The target is the S-adenosylmethionine decarboxylase proenzyme from Marinilabiliaceae, the precursor of an enzyme of polyamine synthesis. The site is a face of beta strands and their adjoining loops, which a 92-residue minibinder meets with two helices.

Target sequence, possibly a single domain of the protein: MKEIQHKHLPPQIFNLKAWVVLVDESQLQKIFSDILSRAGFNVLDYSSHQFPVNGFSAFWLLAESHLAIHTFTNSGWCYVELSSCNKEKAFRFKELVKEALVKVTWDDEIKCSEPNTQYS

Starting binder: GLSDEDLERIFLYQLASLLRSFRFAYRQLLAALADDDDEEEEEELPSQFLKYLRKALKKILKRFKKMGGDSEDVEEYLEDAFEAFVDAIRRR

Modelled complex:
Amino acid sequence: MKEIQHKHLPPQIFNLKAWVVLVDESQLQKIFSDILSRAGFNVLDYSSHQFPVNGFSAFWLLAESHLAIHTFTNSGWCYVELSSCNKEKAFRFKELVKEALVKVTWDDEIKCSEPNTQYS
Amino acid sequence: GLSDEDLERIFLYQLASLLRSFRFAYRQLLAALADDDDEEEEEELPSQFLKYLRKALKKILKRFKKMGGDSEDVEEYLEDAFEAFVDAIRRR
Repeated sequence: MKEIQHKHLPPQIFNLKAWVVLVDESQLQKIFSDILSRAGFNVLDYSSHQFPVNGFSAFWLLAESHLAIHTFTNSGWCYVELSSCNKEKAFRFKELVKEALVKVTWDDEIKCSEPNTQYS
Repeated sequence: GLSDEDLERIFLYQLASLLRSFRFAYRQLLAALADDDDEEEEEELPSQFLKYLRKALKKILKRFKKMGGDSEDVEEYLEDAFEAFVDAIRRR
């Protein structure tokens, strides 16, 4: 590892995707805002929009990341997607979600996204 | 810190991530409305959804500029990506 030249490594983006059994906006806002704070994210802004049917979407703007959630009232699920360029905060976010919420299903393809993909 | 190219790449990747998340959510909202007989709500939902998405994208752009990104090309890219998103969902 130390033998490899690291000066050109691109920054990494960590995408975490989950399904949570909770659709109440007040509870979701409180839980995820607390988790983001405890994971060390600096929350710059929060907004949400209630749609005429099937739930709402919410968005947290973070200093170097963002969190989006979308509820589907007919199924009782909330889709959660964190996009972070900070590895430690993203993994801590994941652990805090596991602790705070009972029914969580993680996407099997949750992995570090690599921005070093090149076009020919 | 990060080079201007690295900062731009992070922004573009995070923009794509947000668009992917909202596209998924939009498809689920449309499926729920298809079982509903209220056609006016079906026509108003895309407008409300796109308006909210545009606000969220603008906030990501503002953060990019606050982190030291200063590119008119990035702003034009955001507008083009949003219009492409609008075209893609309205075609469905």

Every structure and outcome here is computed, and none is measured. Each variant is made from the working design, the best so far, and compared with it. Edits always name binder residues.

## Serine at 52

Y52, on the binder's second helix, lies against the target's S47, S48, H49 and S57 and hydrogen-bonds to S47 and the F59 backbone. Is Y52->S predicted to bind better, worse or equivalently?

Worse. The variant has no reliable placement on the target. Serine keeps a hydroxyl but is probably too short to cover the strands as the ring does.

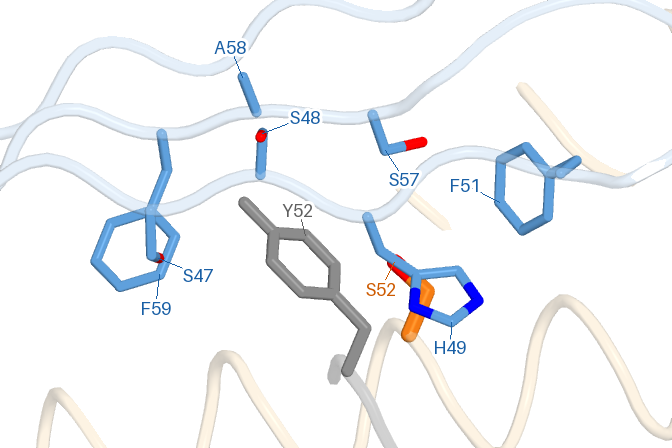
Y52->S beside the target's S47, H49 and F59, with the old side chain gray, the new one orange and target residues blue. Only one of the repeated predictions is pictured each time, with dashes for its possible hydrogen bonds; a bond that most other predictions lack is treated as absent in the text.

## Phenylalanine at 13

Y13, on the first helix, rests on the target's I13. Where should Y13->F rank against the working design in predicted binding?

About level. Phenylalanine keeps that contact, so the hydroxyl seems dispensable.

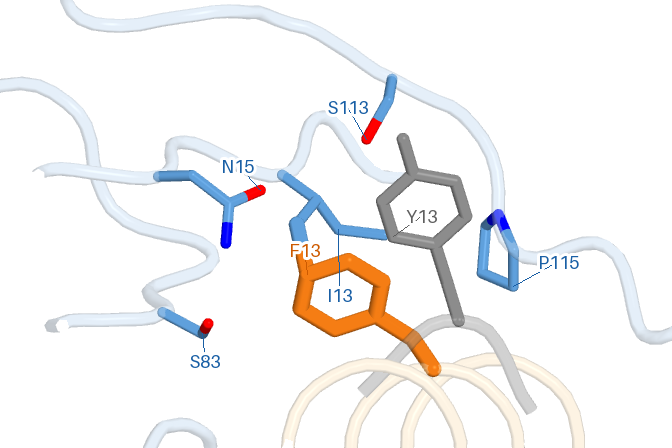
Y13->F near the target's I13 and N15.

## Glutamine at 20

R20, on the first helix, forms a salt bridge with the target's E81, though it also sits near the positive K17. Predicted gain, loss or no change from R20->Q?

A loss, and the binding position becomes uncertain. Pairing with E81 may be worth more than the repulsion from K17 costs.

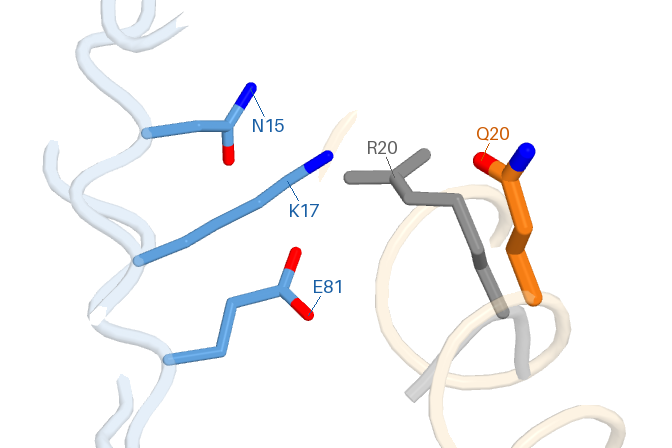
R20->Q, laid onto the earlier design's pose, near the target's N15, K17 and E81.

## Isoleucine at 48

Q48, on the second helix, hydrogen-bonds to the target's H49 and touches P52. What does Q48->I do to predicted engagement?

It probably weakens it. No dependable arrangement emerges, perhaps because isoleucine's side chain cannot make the hydrogen bond.

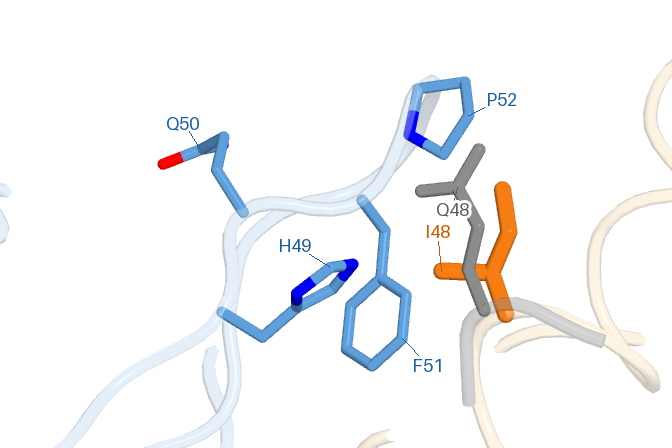
Q48->I beside the target's H49 and P52.

## Isoleucine at 29

L29, on the first helix, meets the target's F51 and N54. With L29->I, would the modelled binder hold on more firmly?

No, about as firmly. Isoleucine only grazes N54, and the contacts do not explain why that costs so little.

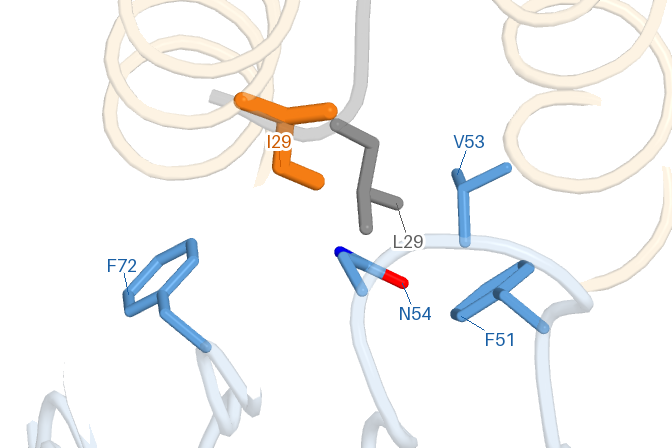
L29->I near the target's F51 and N54.

## Glutamate at 32

A32, on the first helix, touches the target's N54. Does A32->E make a better, worse or equivalent binder in the prediction?

A better one, and it becomes the working design. Glutamate lies against the target's F72 and hydrogen-bonds to S75. Its length and polar tip likely let it use a loop beyond alanine's reach.

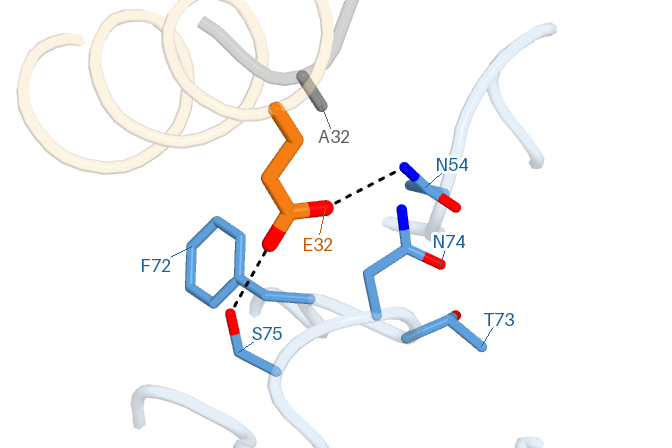
A32->E with the target's N54, F72 and S75.

## Positions 3, 9 and 32

The binder's loop residue S3 brushes the target's H8, R9 on the first helix touches P10, and E32 holds F72 and S75. How should S3->P + R9->H + E32->Y rank in predicted binding?

Far below the working design. Proline makes no lasting contact, histidine meets the target's P11, and tyrosine rests on N54. The binder's R63 also leaves the target's A63. Losing the S75 hydrogen bond is a plausible cause, but the edits cannot be separated.

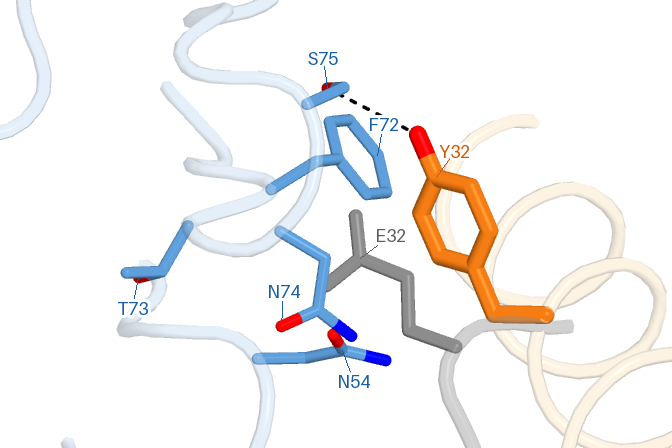
E32->Y near the target's N54, F72 and S75.

## Positions 28, 41 and 45

Q28, on the first helix, touches the target's F72, while second-helix E41 and L45 touch V53 and F51 respectively. Gain, loss or no change in predicted binding from Q28->L + E41->Q + L45->A?

A large loss. L28 adds the target's W19 and Q41 adds P52, but A45 trades F51 for P52. Elsewhere, binder E32 picks up N54, while binder L29 and K59 lose packing against F72 and D45. Uncovering F51 may matter, though no edit is isolated.

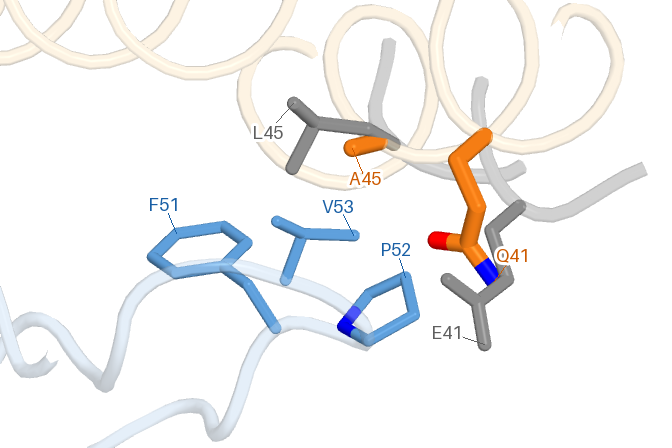
L45->A + E41->Q beside the target's F51, P52 and V53.

## Glutamine at 52

The binder's Y52 still spans the target's strands around S47 and S57. What follows for predicted engagement from Y52->Q?

Probably much weaker engagement, with no trustworthy pose. Glutamine is longer than serine and can hydrogen-bond, so its failure too points to a need for the broad ring.

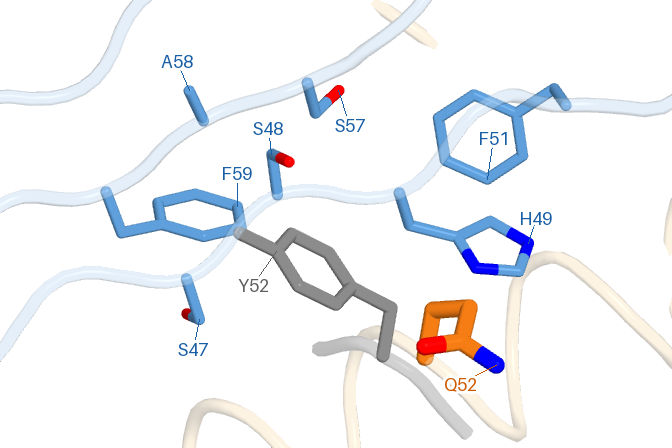
Y52->Q among the target's S47, H49, S57 and F59.

## Tyrosine at 20

The binder's R20 pairs with the target's E81, close to K17. Would R20->Y give a firmer predicted hold?

No, a far less firm one, and the placement is unresolved. Two neutral replacements now fare badly, which suggests that charge matters more than bulk here.

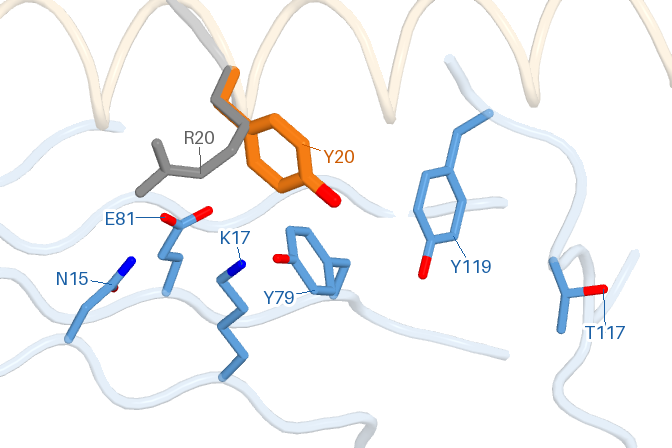
R20->Y near the target's K17, Y79 and E81.

## Positions 18, 25 and 52

On the first helix, L18 contacts the target's F59 and H66, and A25 contacts H70 and F72. The binder's Y52 packs and hydrogen-bonds around S47. Is L18->A + A25->S + Y52->F a better, worse or equivalent predicted binder?

Far worse, with no convincing docked structure. Shrinking one nonpolar contact, making another polar and removing a hydroxyl could each contribute.

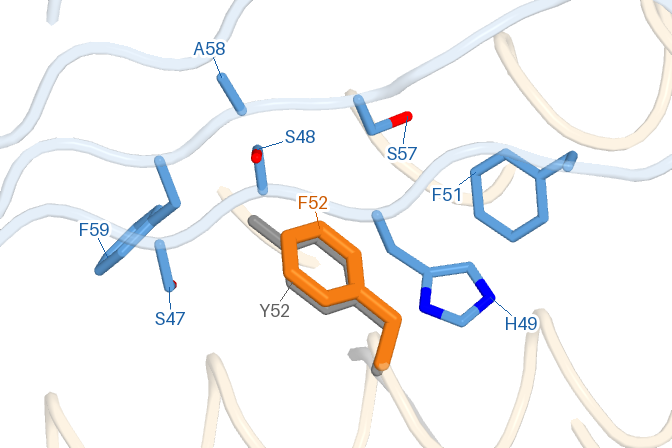
Y52->F beside the target's S47, H49 and F59.

## Positions 49, 63 and 67

On the second helix, F49 touches the target's F51, and M67 skims A63. Binder R63 lies along L44, L61 and A63 and hydrogen-bonds to the backbone of L62 and S65. Where does F49->M + R63->T + M67->L rank in the prediction?

Below the working design. M49 and L67 keep the old contacts, but T63 retains only the target's L61. Binder L29 and K59 again lose packing against F72 and D45. The missing backbone bonds are a likely but unproven cause.

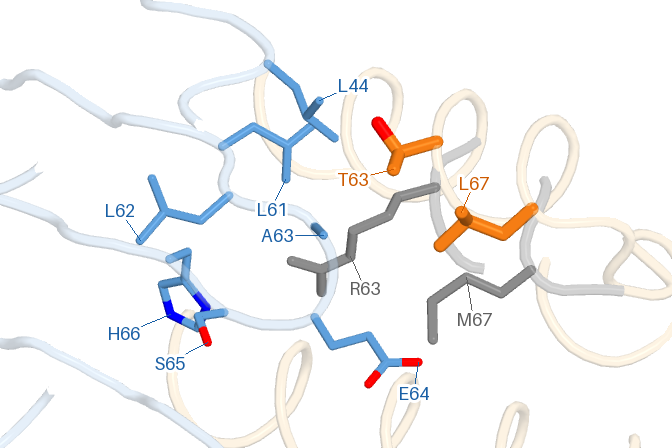
R63->T + M67->L near the target's L61, L62, A63 and S65.

## Methionine at 60

I60, on the second helix, sits against the target's F59. Is a gain, a loss or no change expected from I60->M?

A large gain, and the edit is carried forward. The partner is still F59, so the contacts alone do not explain it. A flexible, unbranched side chain may fit the ring better.

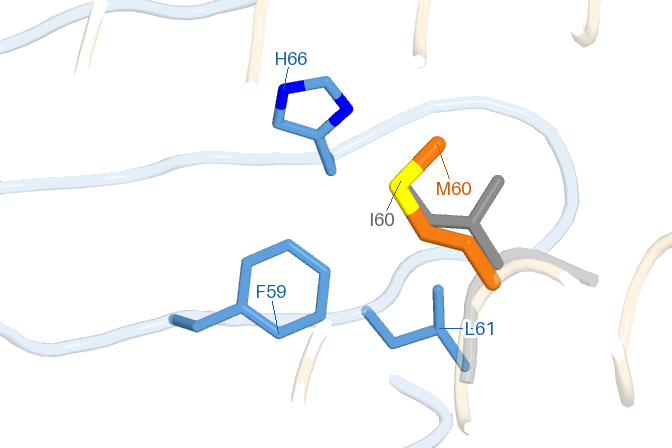
I60->M with the target's F59, L61 and H66.

## Positions 23, 33 and 52

On the first helix, R23 has no regular target partner and L33 touches the target's V53. Binder Y52 packs and hydrogen-bonds around S47. How does R23->M + L33->A + Y52->F affect predicted engagement?

It probably strengthens it, and all three edits join the working design. M23 stays clear of the target and A33 keeps V53. F52 gives up the hydrogen bonds but extends its packing to the target's F51, A58 and F59. Binder L45 gains V53, while binder S21 loses its hydrogen bond to H70.

No single edit can take the credit, but the ring seems to suffice at 52. That shifts suspicion for the earlier failure toward L18->A or A25->S, although the background differs.

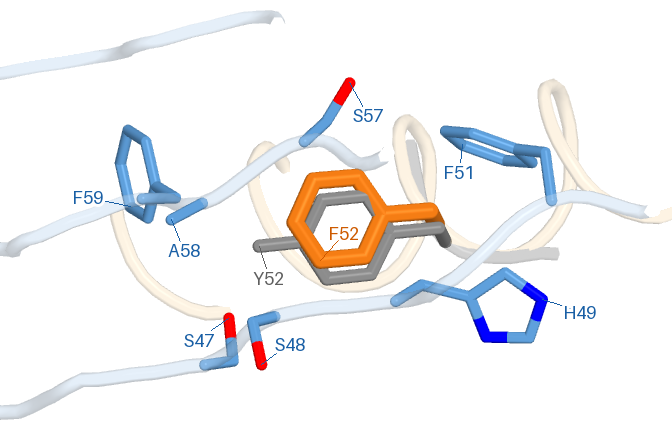
Y52->F with the target's S47, F51, A58 and F59.

## Leucine at 67

The binder's M67 makes only glancing contact with the target's A63. Would M67->L alone tighten the predicted hold?

No, it stays about the same. Leucine is just as peripheral, suggesting that the earlier loss involving this edit comes from position 49 or 63.

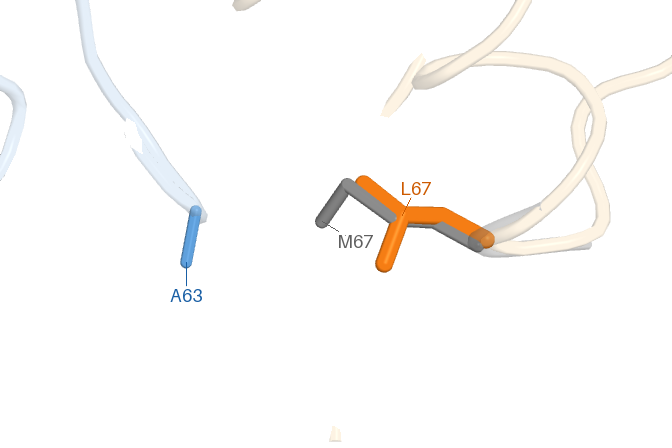
M67->L near the target's A63.

## Tyrosine at 2

L2, in the binder's opening loop, has no persistent target contact. Is L2->Y computed to be better, worse or equivalent?

Equivalent. Tyrosine hydrogen-bonds to the target's E64, but a bond from a presumably mobile, exposed end may add little.

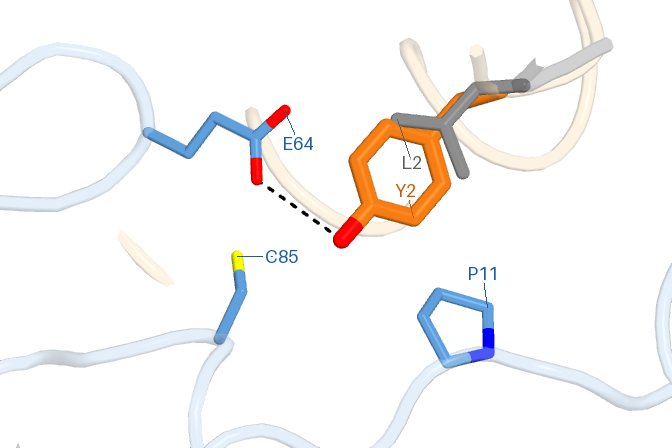
L2->Y near the target's P11, E64 and C85.

## Isoleucine at 28

The binder's Q28 leans on the target's F72. How should Q28->I rank in predicted binding?

Level with the working design. Isoleucine also meets F72, so a polar tip appears unnecessary here.

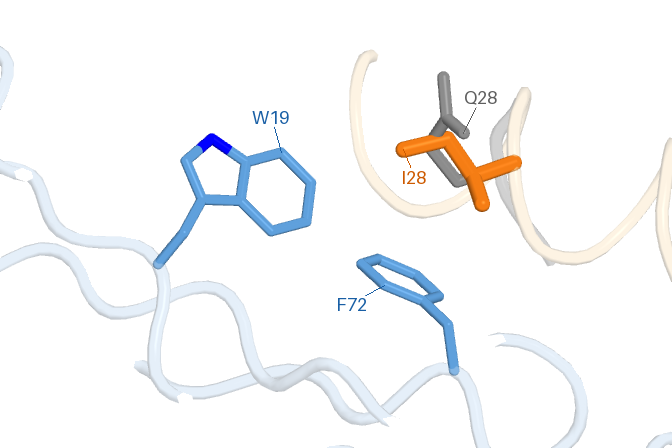
Q28->I beside the target's W19 and F72.

## Methionine at 45

The binder's L45 covers the target's F51 and V53. Predicted gain, loss or no change from L45->M?

No real change. Methionine keeps both contacts, and either sizeable nonpolar side chain seems to suit this loop.

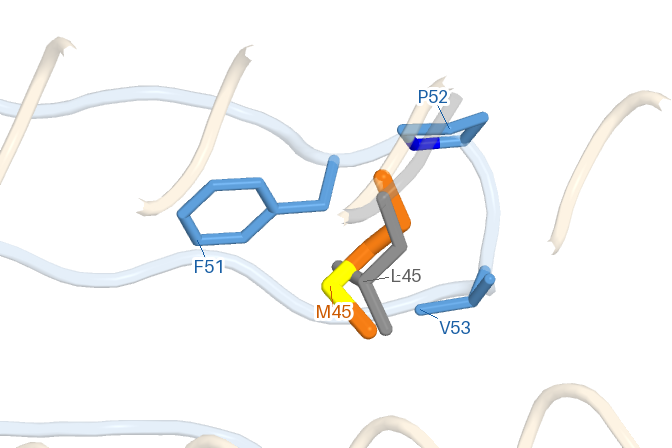
L45->M against the target's F51 and V53.

## Isoleucine at 59

K59, on the second helix, forms a salt bridge with the target's D45 and hydrogen-bonds to S47. What is the predicted consequence of K59->I?

Probably much weaker engagement. Isoleucine touches the target's D45 and L61 but makes neither polar bond. Binder K55 takes over the S47 bond, and binder L45 loses V53. Leaving D45 beside a nonpolar group, without its charge partner, is the likely cost.

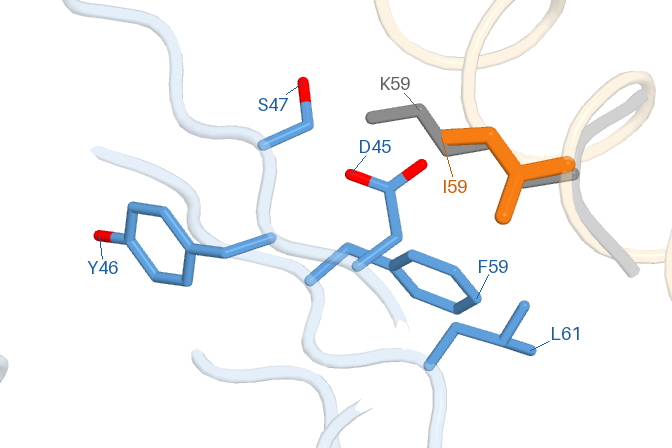
K59->I near the target's D45, S47 and L61.

## The final design

The best design carries R23->M + A32->E + L33->A + Y52->F + I60->M. It is predicted to bind far better than the start, with a confidently modelled interface.

Final binder: GLSDEDLERIFLYQLASLLRSFMFAYRQLLAEAADDDDEEEEEELPSQFLKFLRKALKKMLKRFKKMGGDSEDVEEYLEDAFEAFVDAIRRR

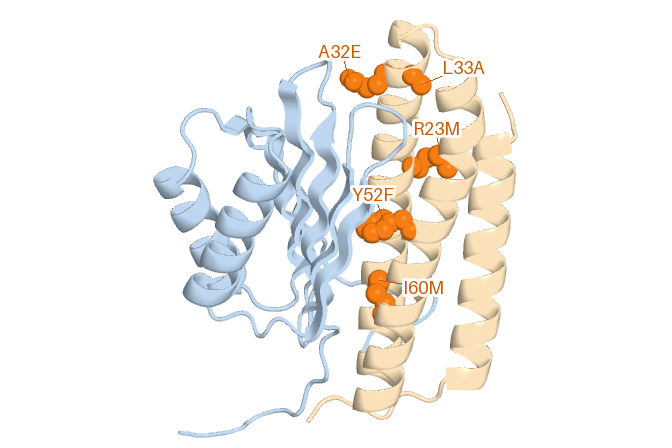
The final complex, with the target pale blue, the binder pale orange and side chains that differ from the start as orange spheres.

## What this target wants

The predictions favor a nonpolar center: an aromatic ring at binder position 52 across the target's strands, and methionine at 60 against its F59. On weaker evidence from combined edits, they favor keeping the binder's L18 and A25, and leucine or methionine at 45 over the target's F51 and V53.

Around that center they favor specific polar partners. Binder K59 pairs with the target's D45, E32 bonds to the N74 and S75 loop, Q48 bonds to H49, and R63, never tested alone, reaches the backbone of L62 and S65. Arginine is also preferred at binder position 20, although in the final model the target's E81 is held by binder S17 and S21.

Binder positions 2, 13, 28, 29 and 67 tolerate the single edits tried, without a predicted benefit. The predictions argue against small or flexible polar side chains at 52, neutral ones at 20, and swapping the polar bonds at 48 or 59 for nonpolar bulk.